Reading a nanobody interface with an SMI1/KNR4 family protein

A glutamate sits on one strand of our target, an SMI1/KNR4 family protein from Micromonosporaceae, right where two loops of a nanobody meet its surface. The rest of the site mixes acidic groups, arginines, tyrosines and small hydrophobic patches. All the structures and binding outcomes here are computed, and none has been measured.

The target sequence: MDDLTRADLENVLPREGFAPDSYRLHGGIGANECYVLDLGPAGLEVYYSERGMKGSLRVFRTEGEACTYFLELLRRDLTTRRQQ

The starting nanobody: EVQLVESGGGLVQPGGSLRLSCAASGFTVGTYKVSWVRQAPGKGLEWIGRIKGSGATNYNPSLKSLVTISRDNSKNTLYLQMNSLRAEDTATYYCARRIFYRNAPFSPDPRYNFYWGQGTTVTVSS

Predicted structure:
């Protein structure tokens, strides 16, 4: 059982029908009104970006934990899907 | 305090058109992403579409040809234009805006991560 990576999510998120402008997997520079996964000074950061601010920021020590949480977060938010 | 108030619902014949309004207070509609969502009787929530602060729109692909979201910043109001209405479009229609939590985690129940209006009911019937 291998941990999820950001590279895995690059394939999984489009396959599950998430709109591309609903997430960023490789940092939050220029991100707005979307979920962001980024490597920060204390670990992997997951947050919602709004107007340059980090909302509901969580920091994970491992990429696997961060990616699992990120995928679950997107799955629970019906506004992130294109619904196909 | 953030409030969203939907209006414009009512009885409409199949094939008809209707424009719903979402009057916002406590924030500027031109600076936040706002979504339209509906719930048919006995069914779950269905996302219709959203407009970002930039004005960019995105729609549920199954509804894209039937709906248009627009905004009037001078009235702080969003609109949902619906055309070619069918009986299956009978639902309560809501507008919703995400709650921004600077220092708190997301709620595990996704309904509690949004401000919701009270909804406006559309009935499509002959």
């Amino acid at each position: 059982m291998d941990d999820l990576t950001r590279a895995d999510l690059e394939n999984v998120l489009p396959r599950e029908g998430f709109a591309p402008d609903s997430y960023r997997l490789h940092g939050g520079i220029g991100a707005n009104e979307c979920y962001v996964l980024d490597l920060g000074p204390a670990g992997l950061e997951v947050y919602y970006s709004e107007r340059g601010m980090k909302g509901s920021l969580r920091v994970f020590r491992t990429e696997g934990e961060a990616c699992t949480y990120f995928l679950e977060l997107l799955r629970r938010d019906l506004t992130t899907r294109r619904q196909q | 305090e953030v409030q969203l108030v939907e209006s414009g619902g009512g009885l409409v014949q199949p094939g008809g058109s209707l424009r719903l309004s979402c009057a916002a207070s406590g924030f500027t509609v031109g600076t936040y992403k706002v979504s339209w969502v509906r719930q048919a009787p006995g069914k779950g929530l269905e996302w219709i579409g959203r407009i970002k602060g930039s004005g960019a729109t995105n729609y549920n692909p199954s509804l894209k040809s039937l709906v248009t979201i627009s905004r009037d910043n001078s009235k702080n109001t969003l609109y949902l234009q619906m055309n070619s209405l069918r009986a299956e479009d009978t639902a309560t229609y809501y507008c919703a805006r995400r709650i921004f939590y600077r220092n708190a985690p997301f709620s595990p129940d996704p309904r509690y991560n949004f401000y919701w209006g009270q909804g406006t009911t559309v009935t499509v019937s002959s």

Residues are numbered sequentially along each chain, not by an antibody scheme. Mutations are always in the binder, whose binding loops are CDR1, CDR2 and CDR3. Each design is made from, and compared with, the best so far, which we call the working design.

Would Y32F+P105L be a stronger or a weaker candidate for binding? Neither; it is predicted to be about equivalent. Phe32 rests against the target's Glu50 just as tyrosine does, suggesting the hydroxyl adds little. Leu105, like the proline it replaces, only grazes the target around Ser56. The start remains the working design.

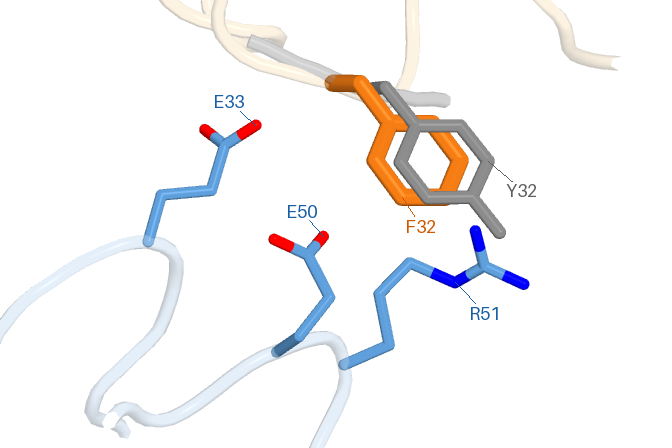
Y32F beside target Glu33, Glu50 and Arg51, with the old side chain gray, the new one orange and target residues blue. In every panel, a dashed line is a polar contact in that particular model; a bond that most other predictions lack is treated as absent in the text.

Should R98W+Y101G be considered a gain-of-binding variant? No, it is predicted to lose binding heavily. The binder's Arg98 forms a salt bridge with target Asp77, hydrogen bonds to Tyr35 and lies against Tyr48, while binder Tyr101 pairs backbones with target Ser56. The mutant cannot be placed reliably, so its contacts are unknown. Lost charge, added bulk or a floppier loop could each contribute.

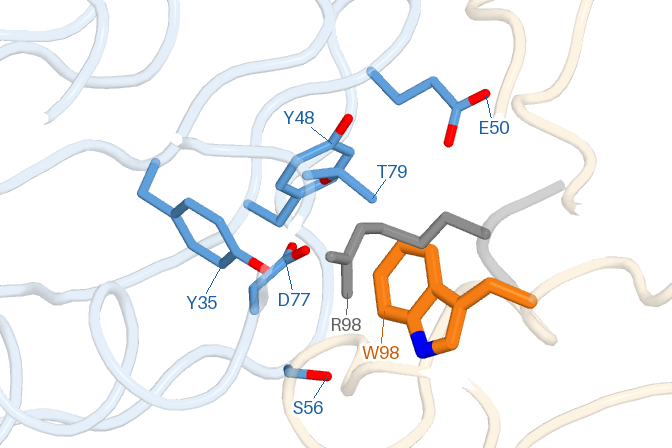
R98W with target Tyr35, Tyr48 and Asp77.

What does T31D+G53S do to complex formation? It is predicted to favor it strongly. Where Thr31 only brushes the target, Asp31 makes a salt bridge with its Arg51. Ser53 keeps glycine's backbone hydrogen bond to target Glu33 and adds one from its hydroxyl, although binder Lys33 loses its backbone bond to that glutamate. Both mutations give a charged group a suitable partner, so either may drive the gain. This becomes the working design.

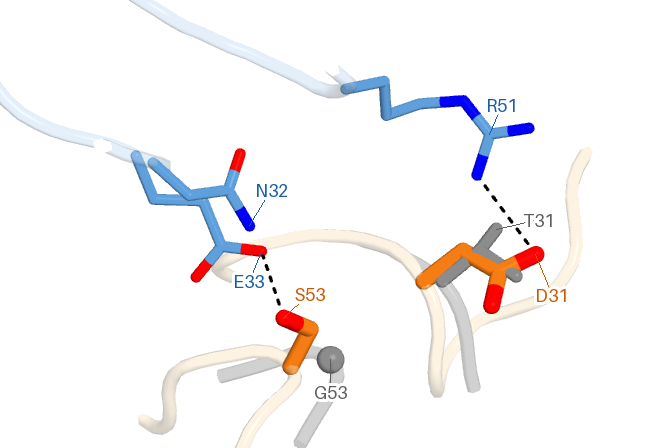
T31D+G53S with target Asn32, Glu33 and Arg51.

Is K33M+Y101F a stronger or a weaker candidate? Stronger, by prediction. Lys33 packs against target Glu33 and hydrogen bonds to Thr79, whereas the flexible, uncharged methionine nestles against both. Phe101 preserves the backbone pairing with target Ser56. Elsewhere, binder Ser53 gains a hydrogen bond to target Asn32, and binder Arg98 gains bonds to Tyr48 and Thr79. Methionine may help its neighbors settle, but its effect is not isolated. Both mutations carry forward.

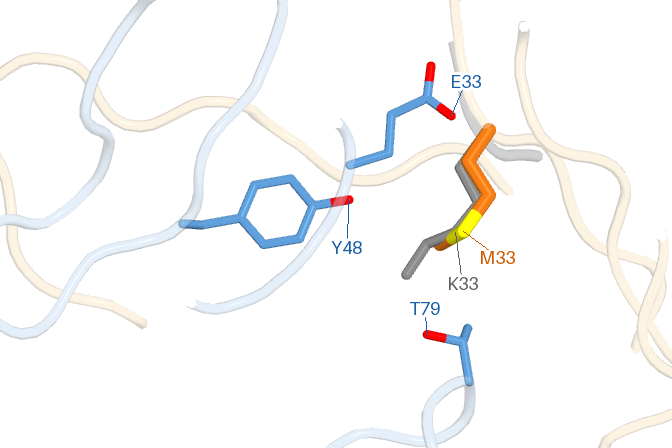
K33M with target Glu33, Tyr48 and Thr79.

Does Y32F+M33F count as a gain of binding? No, a loss is predicted. Position 32 still meets target Glu50 and Arg51, and position 33 still meets Glu33 and Thr79, but the binder's framework Trp116 comes away from target Leu78. Since Y32F appeared in a neutral design earlier, the likelier cause is a rigid ring fitting less well than methionine at 33.

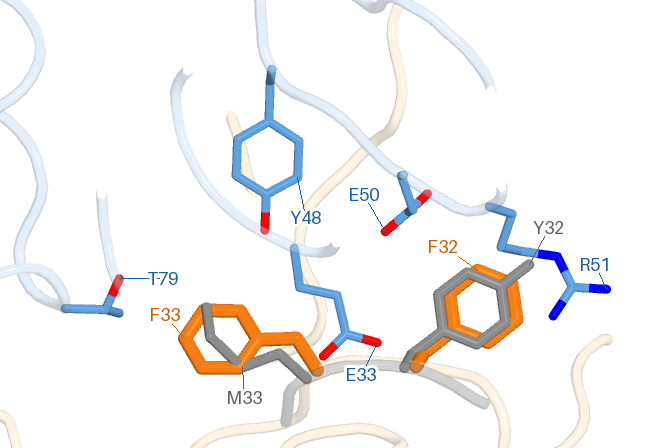
Y32F+M33F with target Glu33, Glu50, Arg51 and Thr79.

How does R98Q+R102Q affect complex formation? It is predicted to disfavor it. Gln98 still leans on target Tyr48, but lacks arginine's salt bridge to Asp77 and its hydrogen bonds to Tyr35, Tyr48 and Thr79. Position 102 hardly reaches the target with either side chain. That points to 98, where a shorter, neutral amide seems unable to sustain the polar network.

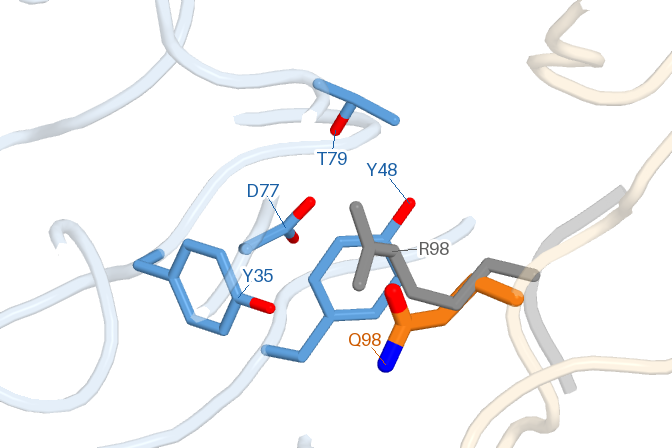
R98Q with target Tyr35, Tyr48, Asp77 and Thr79.

Would P110I+F114I bind more strongly or more weakly? More weakly, the prediction says. Pro110 sits against target Arg76 and binder Phe114 against Thr79. Afterward, Ile110 merely skims target Leu78, and Ile114 has no lasting contact. Binder Phe106 also loses its backbone bond to target Ser56. Being hydrophobic is apparently not enough here without the shape to reach the surface.

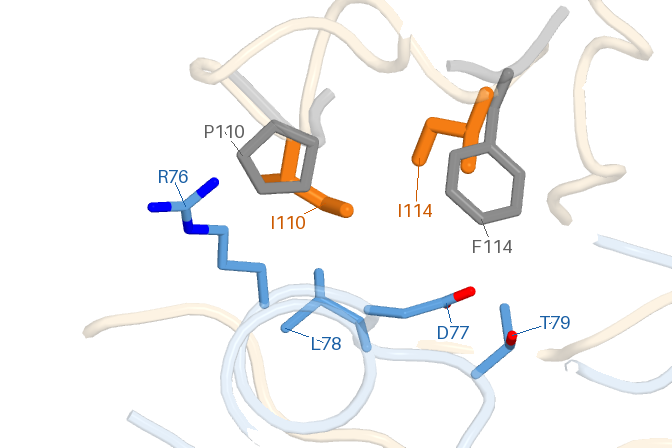
P110I+F114I with target Arg76, Asp77, Leu78 and Thr79.

Is S35R+Y59F a gain-of-binding variant? No, it is expected to lose binding. Ser35 scarcely reaches target Thr79, while the longer Arg35 packs against it and donates a hydrogen bond. However, binder Met33 and Arg98 both lose hold of Thr79, and Arg98 also drops its bond to target Tyr48. Phe59 gives up only a faint contact with target Gln83. The new arginine may be displacing interactions worth more than its own.

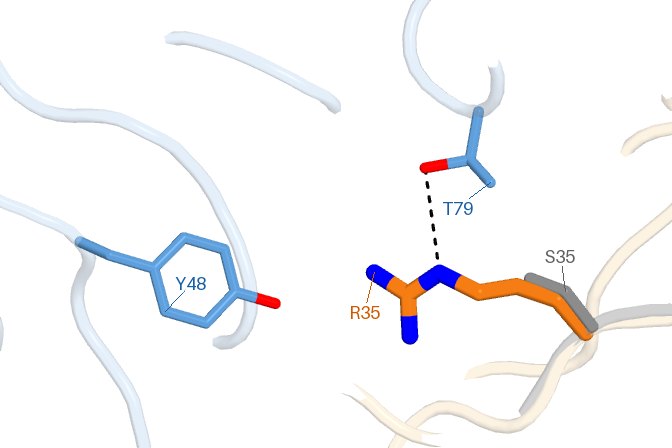
S35R with target Tyr48 and Thr79.

What happens to complex formation with F100S+F106T? It is predicted to be disfavored. Phe100 covers target Glu50, Met53, Lys54 and Gly55, and Phe106 fits among target Tyr35, Tyr48, Ser56 and Leu73. The small replacements find hydrogen bonds, Ser100 to target Glu50 and Thr106 to target Tyr69 and Arg76, but much of the packing disappears. Those bonds seem poor compensation for the broad surfaces of the rings.

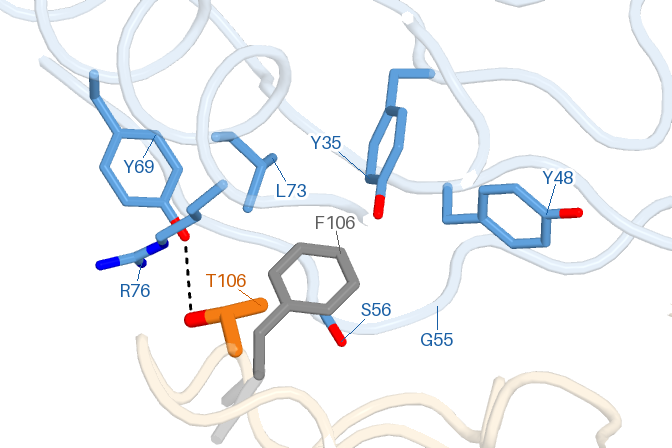
F106T with target Tyr35, Tyr48, Ser56, Tyr69, Leu73 and Arg76.

Would K52R+P108S make a stronger or a weaker candidate? Neither; the computed binding is much the same. Arg52 retains lysine's salt bridge to target Asp21 and adds one to Glu33, but loses the hydrogen bond to the Asn32 backbone. Position 108 stays at the fringe of target Arg76. Either long, positive side chain appears to suit the acidic patch, and the working design keeps Lys52 and Pro108.

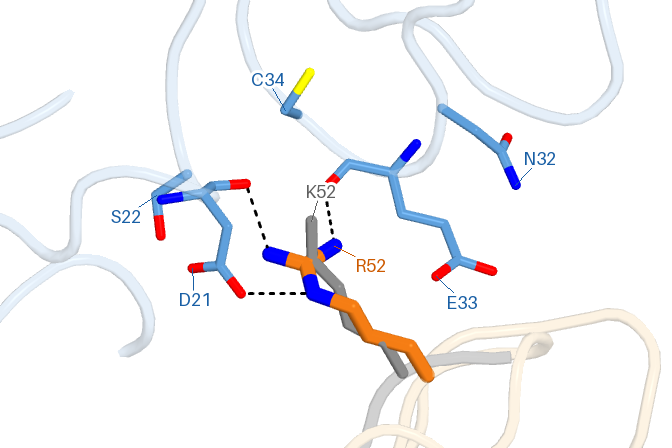
K52R with target Asp21, Asn32 and Glu33.

Should we call Y32W+S53T a gain of binding? No, predicted binding falls. Trp32 keeps tyrosine's contact with target Glu50 but not with Arg51. Thr53 still hydrogen bonds to target Glu33 and now presses against it, yet loses serine's bond to Asn32. Both positions grow and both lose a partner, so extra bulk at either could be responsible.

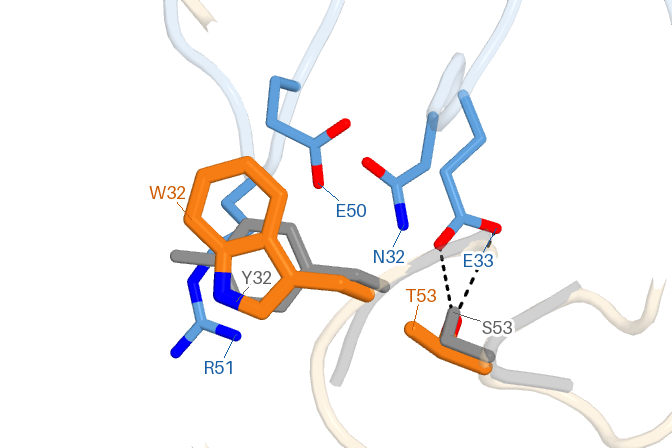
Y32W+S53T with target Asn32, Glu33, Glu50 and Arg51.

How does complex formation respond to S53T+F100L? It is predicted to become less favorable. Thr53 again holds target Glu33 while missing Asn32. Leu100 reaches target Met53 and Gly55, but not Glu50 and Lys54, which phenylalanine also covers. Threonine has now featured in two poorer designs, though never alone, so the smaller footprint at 100 may share the blame.

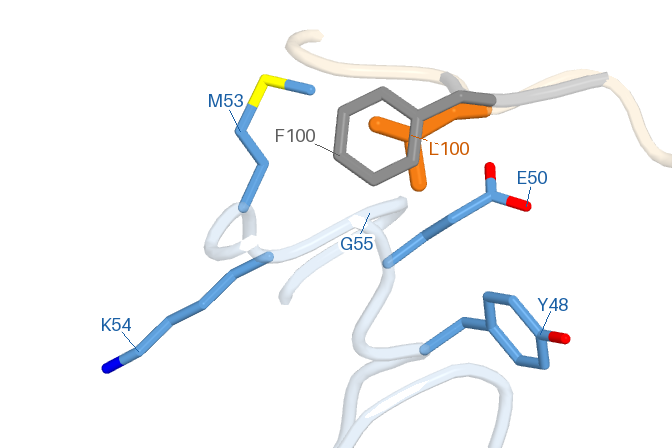
F100L with target Glu50, Met53, Lys54 and Gly55.

Is M33H+K52N likely to bind more strongly or more weakly? More weakly, as modelled. His33 hydrogen bonds with target Glu33 but gives up methionine's contact with Thr79. Asn52 manages a hydrogen bond to target Asp21, whereas lysine offers a salt bridge and bonds to the backbones of Asp21, Asn32 and Glu33. Losing charge and reach at 52 is a plausible explanation, though histidine may contribute.

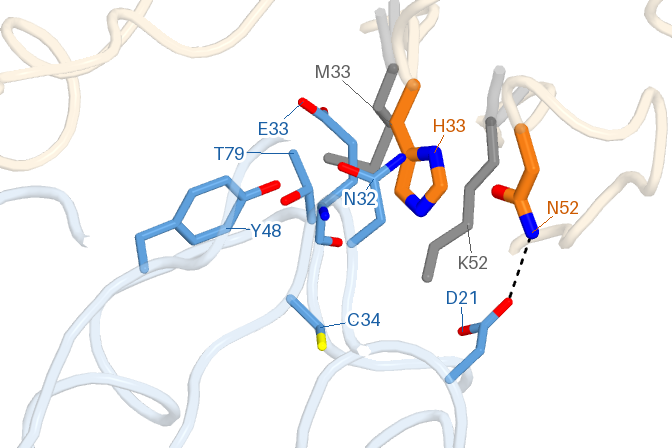
M33H+K52N with target Asp21, Asn32, Glu33 and Thr79.

Does A56T+N58I qualify as a gain-of-binding variant? No, it is predicted to be neutral. Position 56 remains only just in touch with target Asp21. Ile58 settles against target Arg82, replacing asparagine's glancing contacts with Ala19, Arg81 and Arg82. This edge of the interface seems tolerant, and neither mutation is kept.

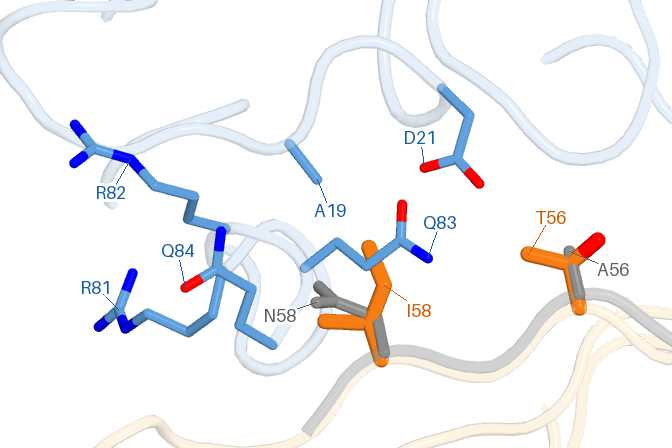
A56T+N58I with target Ala19, Asp21, Arg81 and Arg82.

What is the effect of P108Q+F114A on complex formation? It is predicted to be strongly disfavored. Gln108 engages more than proline does, lying against target Arg76 and bonding to the Asp77 backbone. Ala114, however, cannot reach target Thr79 as phenylalanine does. Other contacts go too, including binder Lys52's salt bridge to target Asp21 and binder Phe106's packing against Tyr48. The ring at 114 may help seat the whole nanobody, although it is never changed alone.

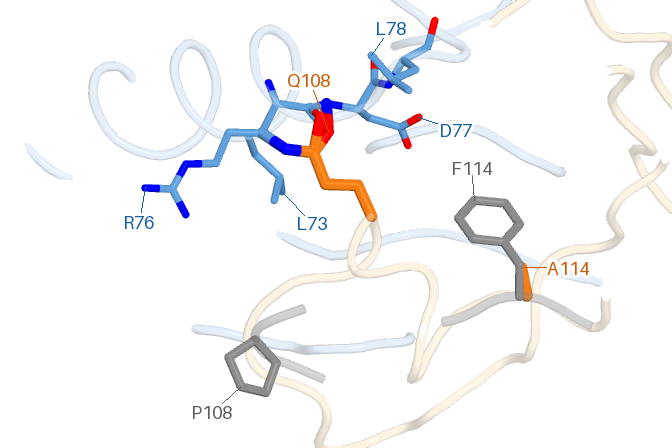
P108Q+F114A with target Arg76, Asp77 and Leu78, the old binder laid onto the new pose.

Would F100Y+A104H be a stronger or a weaker candidate? Weaker, according to the prediction. His104 keeps alanine's backbone hydrogen bond to target Ser56. Tyr100, like leucine before it, retains target Met53 and Gly55 but loses Glu50 and Lys54. Even an added hydroxyl may shift the ring, though a cost from histidine cannot be excluded.

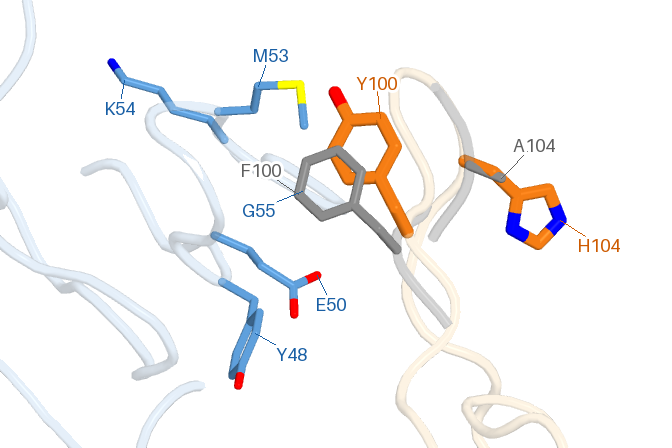
F100Y+A104H with target Glu50, Met53, Lys54 and Gly55.

Should F101Y+P110D be considered a gain-of-binding variant? Yes, it is predicted to gain binding. Position 101 returns to tyrosine with its backbone bond to target Ser56 intact. Asp110 keeps proline's contact with target Arg76, adds one with Asp77 and hydrogen bonds to the Leu78 backbone, while binder Phe114 now also meets Leu78. These gains may outweigh the like charge of nearby Asp77, the loss of binder Arg98's bonds to target Tyr48 and Thr79, and binder Met33's retreat from Thr79. Both mutations are kept.

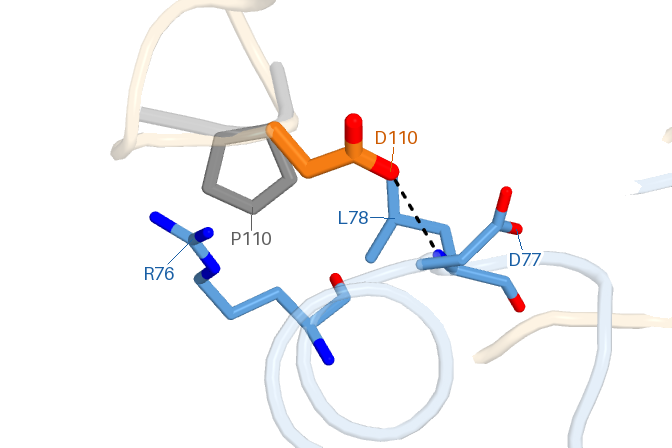
P110D with target Arg76, Asp77 and Leu78.

That design is the best of the series, with a confidently modelled interface and far better predicted binding than the start. Its net mutations are T31D+K33M+G53S+P110D.

Its sequence: EVQLVESGGGLVQPGGSLRLSCAASGFTVGDYMVSWVRQAPGKGLEWIGRIKSSGATNYNPSLKSLVTISRDNSKNTLYLQMNSLRAEDTATYYCARRIFYRNAPFSPDDRYNFYWGQGTTVTVSS

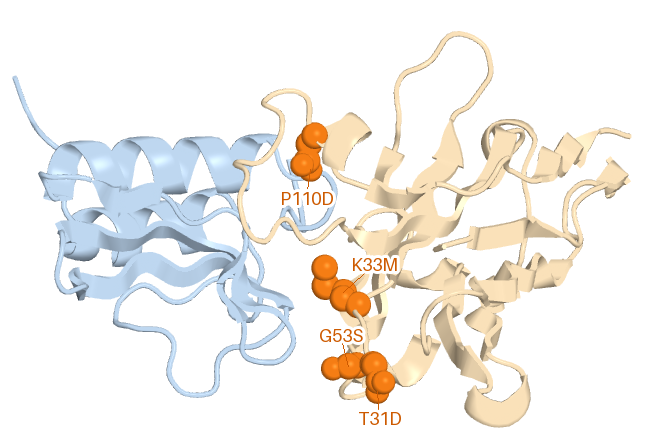
The whole final complex, with the target pale blue, the binder pale orange and side chains that differ from the start as orange spheres.

So what does this target want? The predictions favor matched charges, with the caveat that mutations came in pairs and individual roles are inferred. The binder's Asp31 faces target Arg51, its Arg98 faces Asp77, and its Arg50 and a lysine or arginine at 52 face Asp21. A small serine at 53 suits target Asn32 and Glu33, a flexible methionine suits position 33, and aspartate at 110 can reach the target's Leu78 backbone.

They also favor phenylalanines in CDR3: Phe100 over target Glu50 and Met53 to Gly55, Phe106 beside target Tyr35 and Tyr48, and Phe114 on target Leu78 and Thr79, where framework tryptophans help. Positions 101 and 104 hold target Ser56 through their backbones, while 56, 58 and 105 appear to leave room for variation.

The predictions argue against shrinking those rings, neutralizing 52 or 98, and adding bulk at 33, 35 or 53. A new hydrogen bond seldom appears to pay when it costs a salt bridge or a well-seated ring.